# Editing a minibinder against a cyanobacterial NIL domain

Our target is a NIL domain-containing protein from Cyanobacteriota, possibly just one domain of it: MQASTTDDNRLTQKRIRIRIPKQYHQDPVISRLISDYNLTVNITAAILGGNANGDGWFDLELRGTIANIRRSLDYLNELDLEIWNDAETDGW

We start from this 73-residue minibinder: NEFLRVPGSLQLSPGSDQREAAEEWAERVERKAVRRIREEFADDEEKRRRKLRSAKSEIDYLRAIIIGLLSSQ

Structure prediction before any mutation:
Amino acid sequence: MQASTTDDNRLTQKRIRIRIPKQYHQDPVISRLISDYNLTVNITAAILGGNANGDGWFDLELRGTIANIRRSLDYLNELDLEIWNDAETDGW
Amino acid sequence: NEFLRVPGSLQLSPGSDQREAAEEWAERVERKAVRRIREEFADDEEKRRRKLRSAKSEIDYLRAIIIGLLSSQ
């Protein structure tokens, strides 16, 4: 049992906007966030690029532990999705 | 480019039936869009019908994308 960081087990929320390219439309990306990272995901907006097979932009609110949100963002970055963080004013 | 905002937001939690939640959400979004279009274009039946067809097509497309993103293919 490692020394646990109670801040990483704290529940929080993070808002992101992601672009999900057409090749991922049949990929359960959001389902994995929920099941593999134990997150509650709230889809608050979807923005379509003007054709039926175009890319989709999705506003997501992720709720869960800090550790799980961090791991989920790492997963999303491995997929090379374009990710925008509305609350990231901490130094980008 | 047309943007479709997600009215009422779609919340998905661990342990819930996510596909069923997405289907129910899509029905709510469609009903709201139909009501809005009927109100906004009450005086122009031809434009109202065109807007209804376009909205249904976009809602169907968005539903398919969301369900795909939820499916464990």
């Amino acid at each position: 049992m490692q020394a646990s960081t109670t801040d990483d087990n704290r529940l929080t929320q993070k808002r992101i906007r992601i672009r999900i390219p057409k090749q991922y439309h049949q990929d359960p990306v959001i389902s994995r966030l929920i099941s593999d990272y134990n997150l509650t995901v709230n889809i608050t907006a979807a923005i379509l690029g003007g054709n039926a097979n175009g890319d989709g932009w999705f506003d997501l609110e992720l709720r869960g532990t800090i550790a799980n949100i961090r791991r989920s963002l790492d997963y999303l970055n491995e997929l090379d999705l374009e990710i925008w963080n509305d609350a990231e004013t901490d130094g980008w | 480019n047309e943007f479709l905002r997600v009215p009422g937001s779609l919340q998905l939690s661990p342990g819930s039936d996510q596909r069923e939640a997405a289907e129910e959400w899509a029905e709510r979004v469609e009903r709201k869009a139909v009501r809005r279009i009927r109100e906004e274009f009450a005086d122009d039946e031809e434009k109202r019908r065109r807007k209804l067809r376009s909205a249904k097509s976009e809602i169907d497309y968005l539903r398919a994308i969301i369900i795909g993103l939820l499916s464990s293919q």

The site has two parts. The binder's short strands pair with the target's strand running from Thr40 to Leu48. Beside that pairing, the binder's second helix lies across a largely hydrophobic patch that includes target Ile20, Ile30, Leu48 and Phe58. Nothing here is measured: all structures and binding effects are computational predictions.

## 1. L10E/Y61M

Binder Leu10, in the second strand, rests against target Ile43. Tyr61, in the second helix, touches target Leu48, Ala52 and Asn53 and hydrogen-bonds to the backbone of Ala52 and Gly54. This pair is predicted to destabilize the complex, and no reliable binding arrangement emerges. A charge beside hydrophobic Ile43 is a plausible cause, although we cannot separate the edits.

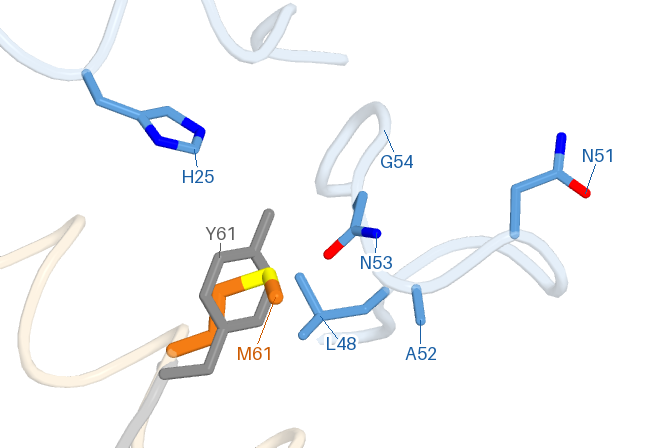
Y61M (old side chain gray, new orange) is shown with target residues in blue, including Leu48, Ala52 and Gly54. These views use one predicted model apiece and draw its polar contacts as dashes; some don't hold up in repeat predictions, and the text doesn't count them.

## 2. F3P/L52V

Binder Phe3, in the opening loop, leans on target Ile47, while Leu52, in the second helix, has no lasting partner on the target. We expect neither help nor harm. Pro3 only grazes target Ile47 and Leu48, Val52 stays out of the interface, and binder Val6 gains a backbone hydrogen bond with target Ala46. The aromatic ring seems dispensable.

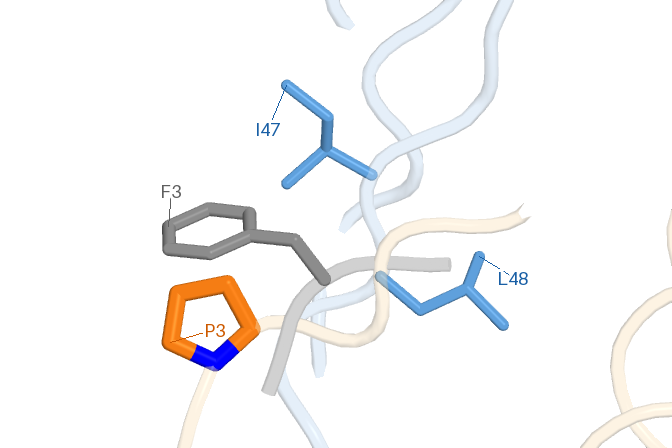
F3P is shown with target Ile47 and Leu48.

## 3. F3P/Y61R

Now both aromatics are replaced, removing the rings that meet target Ile47 and Leu48. Predicted stability is about unchanged. Pro3 touches Ile47, while Arg61 contacts Leu48 and hydrogen-bonds to target Asn51's backbone. Arginine's long stem and polar tip may cover both of tyrosine's jobs.

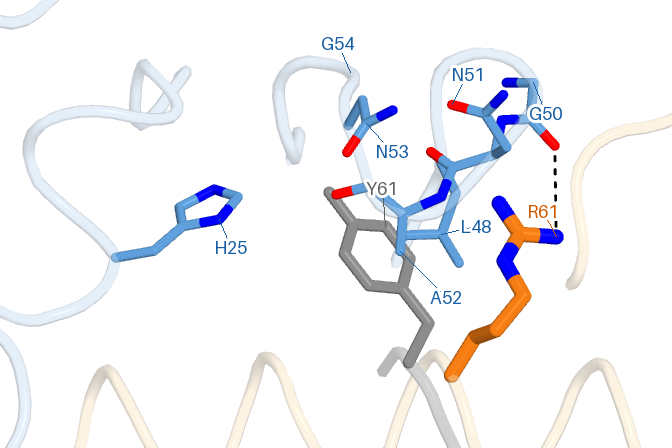
Y61R is shown with target Leu48 and Gly50 through Gly54.

## 4. Q11N

Binder Gln11, in the second strand, lies against target Thr40 and hydrogen-bonds to Arg63. Shortening it is expected to make little difference. Asn11 merely brushes target Thr40, Val41 and Asn42, so the lost hydrogen bond probably contributes little.

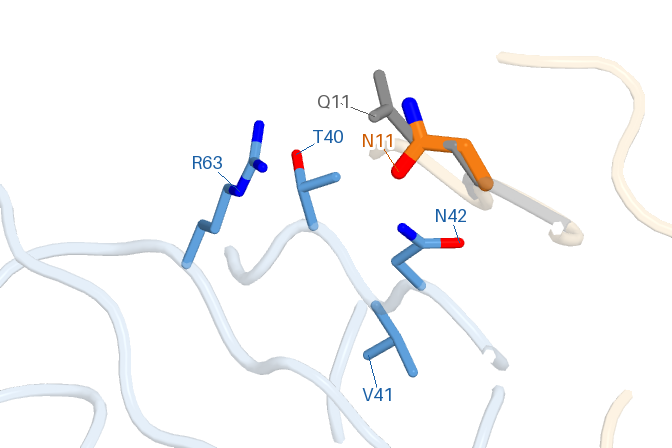
Q11N is shown with target Thr40, Val41, Asn42 and Arg63.

## 5. V6R/L69M

Binder Val6, in the first strand, touches target Thr44 and Ala45. Leu69, late in the second helix, nestles among target Ile20, Ile30 and Phe58. The prediction is essentially level with the running best. Arg6 has no steady contact, but Met69 keeps all three partners and the backbone hydrogen bonds to target Ile30 and Ser31. Another flexible hydrophobic side chain apparently suits this patch.

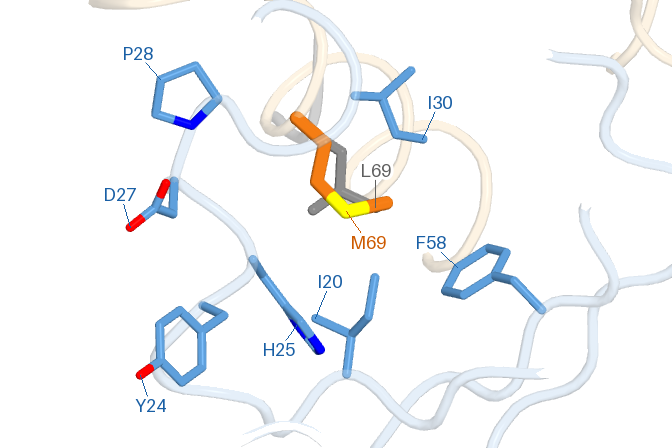
L69M is shown with target residues including Ile20, Ile30 and Phe58.

## 6. V6F/Y61E

Again we replace binder Val6, beside target Thr44 and Ala45, along with Tyr61, which spans target Leu48 and the following loop. The complex is predicted to be about as stable as before. Phe6 meets target Ala45 and Ala46, and Glu61 keeps only Leu48, suggesting that tyrosine's loop hydrogen bonds are optional.

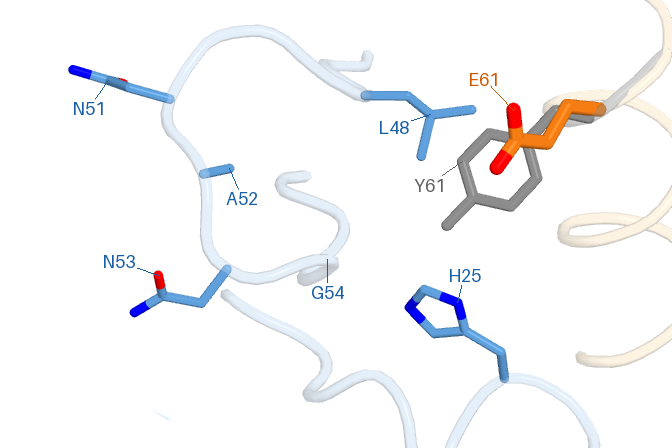
Y61E is shown with target His25, Leu48 and Asn51 through Gly54.

## 7. P7R

Binder Pro7 sits in the first strand without a steady target contact. This edit is predicted to stabilize the complex, and the design becomes the running best. Arg7 itself just skims target Thr44 and Ala45. However, binder Leu4 now pairs its backbone with target Leu48 and lies against it, while Val6 pairs with Ala46. Proline has a constrained backbone and no amide hydrogen, so removing it probably lets the strand align better.

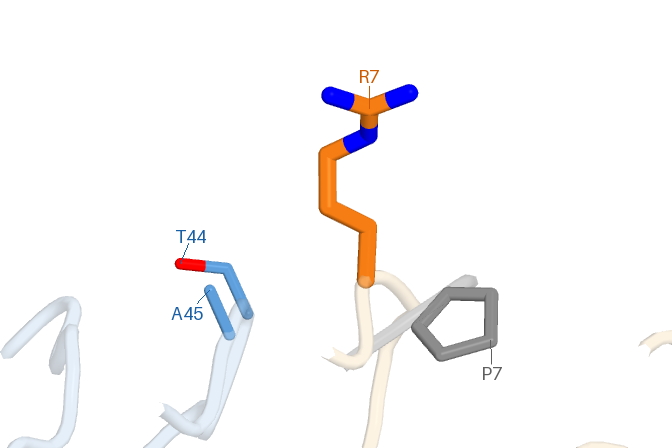
P7R is shown with target Thr44 and Ala45, with the old binder superimposed on the new pose.

## 8. Q11P

In the running best, binder Gln11 touches target Thr40 but no longer bonds to Arg63. Proline here is expected to have little effect. It lightly contacts target Val41 and Asn42, while binder Leu12 trades Ile34 for Ile43 on the target. Proline may be tolerated because the flanking residues supply the backbone pairing.

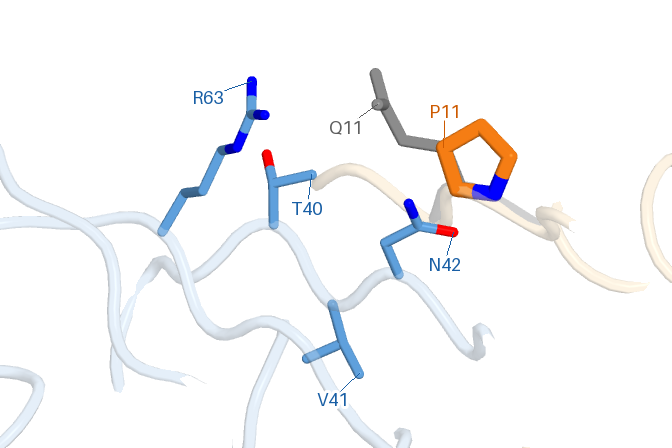
Q11P is shown with target Thr40, Val41, Asn42 and Arg63.

## 9. G8M/Q11P

Binder Gly8, in the first strand, pairs its backbone with target Thr44, and Gln11 touches Thr40. Together these edits are expected to help, and we carry both forward. Met8 keeps the backbone bond, Pro11 settles against target Asn42, and binder Arg5 gains contact with Ile47. Since Q11P alone was neutral, G8M seems to make the difference, perhaps because methionine holds a strand shape more readily than flexible glycine.

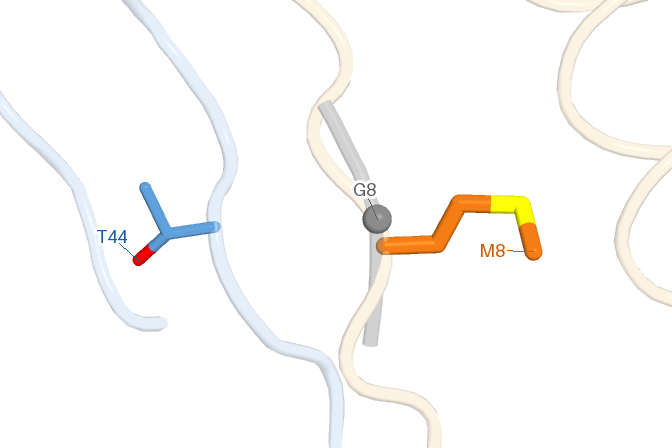
G8M is shown with target Thr44.

## 10. S9F/L12M

Binder Ser9, between the strands, hydrogen-bonds to target Asn42. Leu12, in the second strand, touches Ile34 and Ile43. This design is predicted to destabilize the complex severely. Phe9 hardly reaches Asn42, and Met12 loses Ile34 while keeping Ile43 and its backbone pairing with Val41. Binder Arg5 and Arg7 also leave target Trp92. A bulky ring may suit this polar spot poorly, but either edit could be responsible.

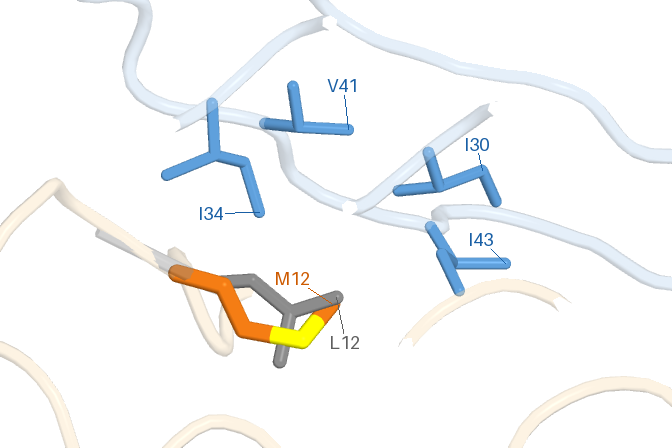
L12M is shown with target Ile30, Ile34, Val41 and Ile43.

## 11. F3P/Y61R

This pair returns on a changed binder. Phe3 now touches target Gly49, while Tyr61 contacts Leu48 and bonds to Gly54's backbone. This time the edits are predicted to stabilize the complex, giving a new running best. Pro3 skims target Ile47 through Gly50, and Arg61 keeps Leu48. These contacts do not explain the gain, but the contrast with design 3 suggests that the edited strands matter.

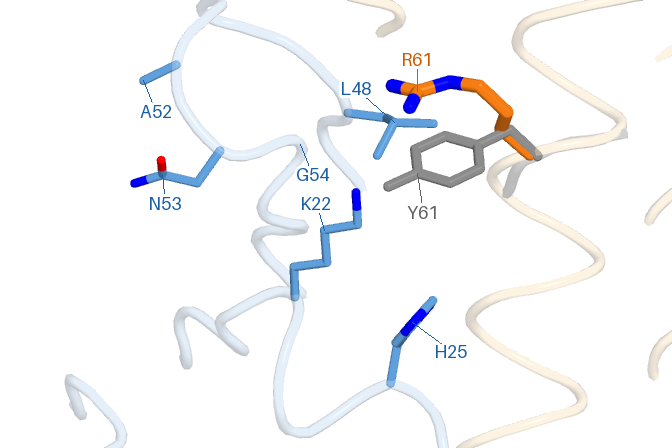
Y61R is shown with target residues including His25, Leu48 and Gly54.

## 12. D60E/S71A

Binder Asp60, in the second helix, has no steady target contact, and Ser71, in the tail, grazes target Pro28. The combination is expected to hurt. Glu60 stays uninvolved, Ala71 still grazes Pro28, and binder Met8 actually gains contacts with target Ile43 through Ala45. The interface offers no clear explanation.

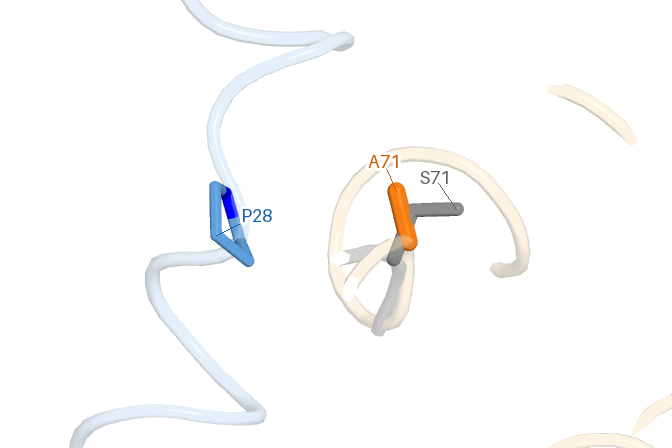
S71A is shown with target Pro28.

## 13. E58L

Binder Glu58, in the second helix, only brushes target Leu48. With leucine there, predicted stability hardly moves. Leu58 does sit snugly against Leu48, but binder Leu4 and Arg61 already reach that residue, so more coverage may add little.

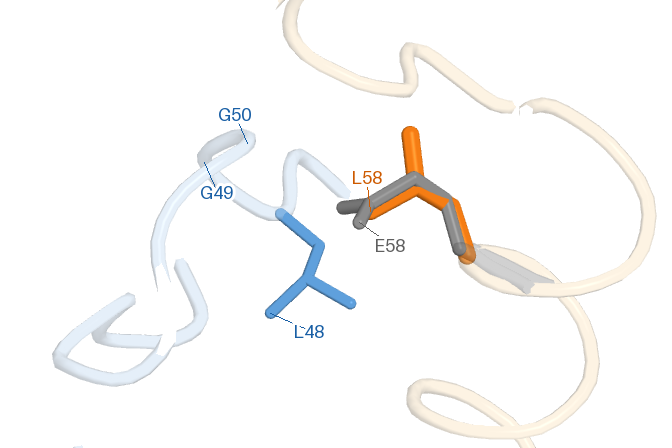
E58L is shown with target Leu48, Gly49 and Gly50.

## 14. E2G/S71A

Binder Glu2, in the opening loop, has no regular partner on the target, and Ser71 lightly touches Pro28. We expect these edits to hurt. Gly2 grazes target Gly50, Ala71 stays near Pro28, and Met8 gains the same contacts as in design 12. Glycine might loosen the binder's end, but the contacts leave the cause open.

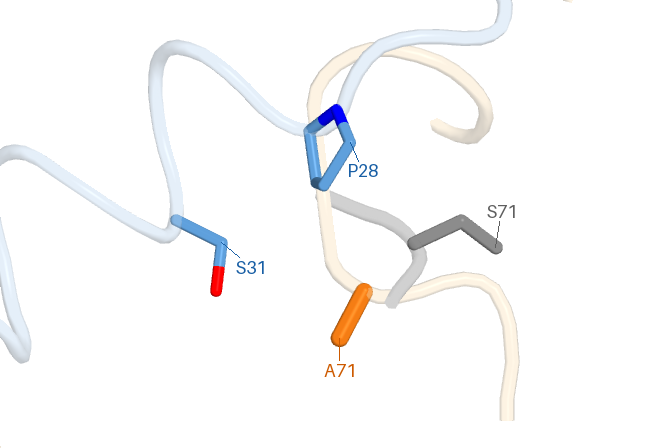
S71A is shown with target Pro28 and Ser31.

## 15. P3K/I65L

Binder Pro3 skims target Ile47 through Gly50, while Ile65, in the second helix, fits among His25, Leu48 and Phe58. The predicted destabilization is large, and the model cannot place the binder with confidence. Leucine branches differently from isoleucine and may fit this spot badly, though Lys3 could equally be responsible.

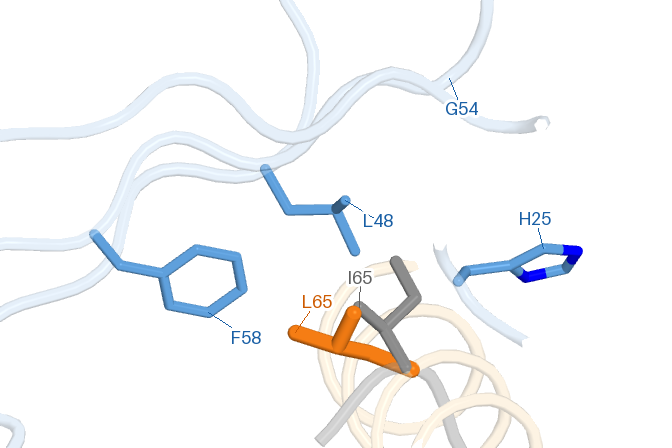
I65L is shown with target His25, Leu48, Gly54 and Phe58, with the variant superimposed on the earlier design's pose.

## 16. A26M/S71A

Binder Ala26, in the first helix, makes no steady target contact, and Ser71 grazes target Pro28. This pairing is expected to help and becomes the running best. Met26 stays off the target, but Ala71 forms a backbone hydrogen bond to target Ser31, and binder Gln73 settles on Pro28. Because S71A also appears in two losing designs, we cannot credit it alone. Met26 may act indirectly, through the binder's fold.

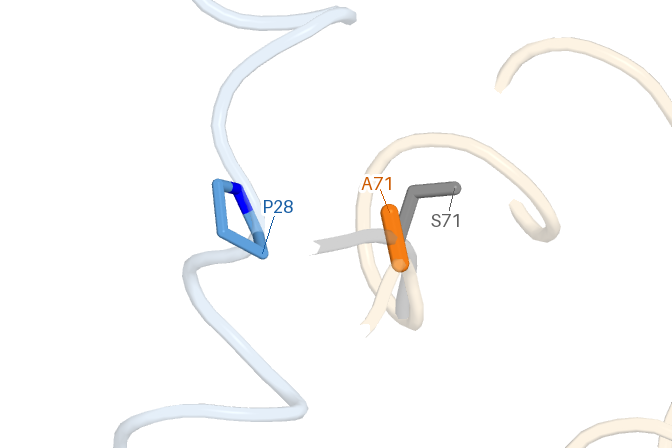
S71A is shown with target Pro28.

## 17. S9N/P14K

Binder Ser9 now only brushes target Asn42 through Thr44, while Pro14, in the loop after the strands, nestles against Ile34, Asn38 and Leu39. These edits are predicted to destabilize the complex. Asn9 hydrogen-bonds to Asn42, but Lys14 contacts only target Ser35, and binder Leu12 and Gln18 both lose Ile34. Uncovering that hydrophobic residue may outweigh the new bond, although neither edit is tested alone.

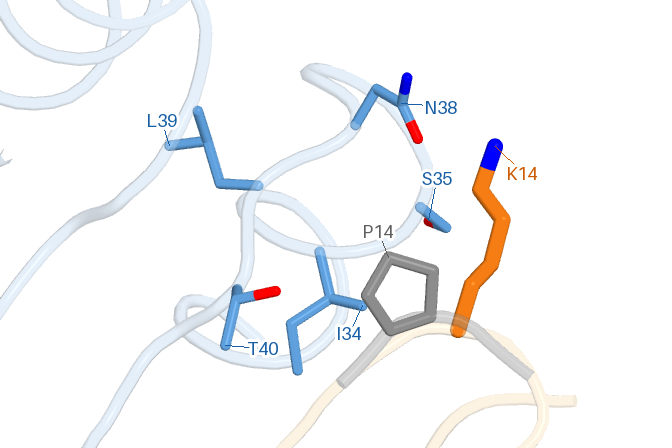
P14K is shown with target Ile34, Ser35, Asn38, Leu39 and Thr40.

## What this target wants

Design 16 is the overall best, carrying F3P/P7R/G8M/Q11P/A26M/Y61R/S71A. It has a confidently modelled interface and is predicted to form a far more stable complex than the start.

Its sequence is: NEPLRVRMSLPLSPGSDQREAAEEWMERVERKAVRRIREEFADDEEKRRRKLRSAKSEIDRLRAIIIGLLASQ

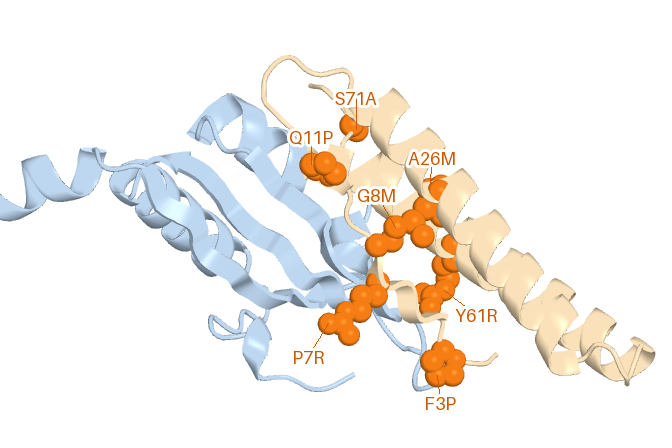
The final complex shows the target in pale blue, the binder in pale orange and the changed side chains as orange spheres.

The predictions favor extensive backbone pairing: binder positions 4, 6, 8, 10 and 12 with target Leu48, Ala46, Thr44, Ile43 and Val41. Strand-friendly residues at 7 and 8 do better than proline and glycine, although proline is tolerated at 11.

They also favor hydrophobic cover. Binder Leu10, Leu12 and Pro14 shield target Ile43 and Ile34, while Leu62, Ile65, Ile66, Leu69 and Leu70 cover the patch around Phe58 and Ile30. Position 69 accepts methionine, and 6 and 61 accept varied side chains, with 61 reaching target Leu48 as tyrosine, arginine or glutamate.

The edits to avoid, on evidence from pairs only, are a charge at 10 or 14, a bulky ring at 9, and even conservative swaps at 12 or 65. Extra contacts alone do not reliably improve the predicted complex.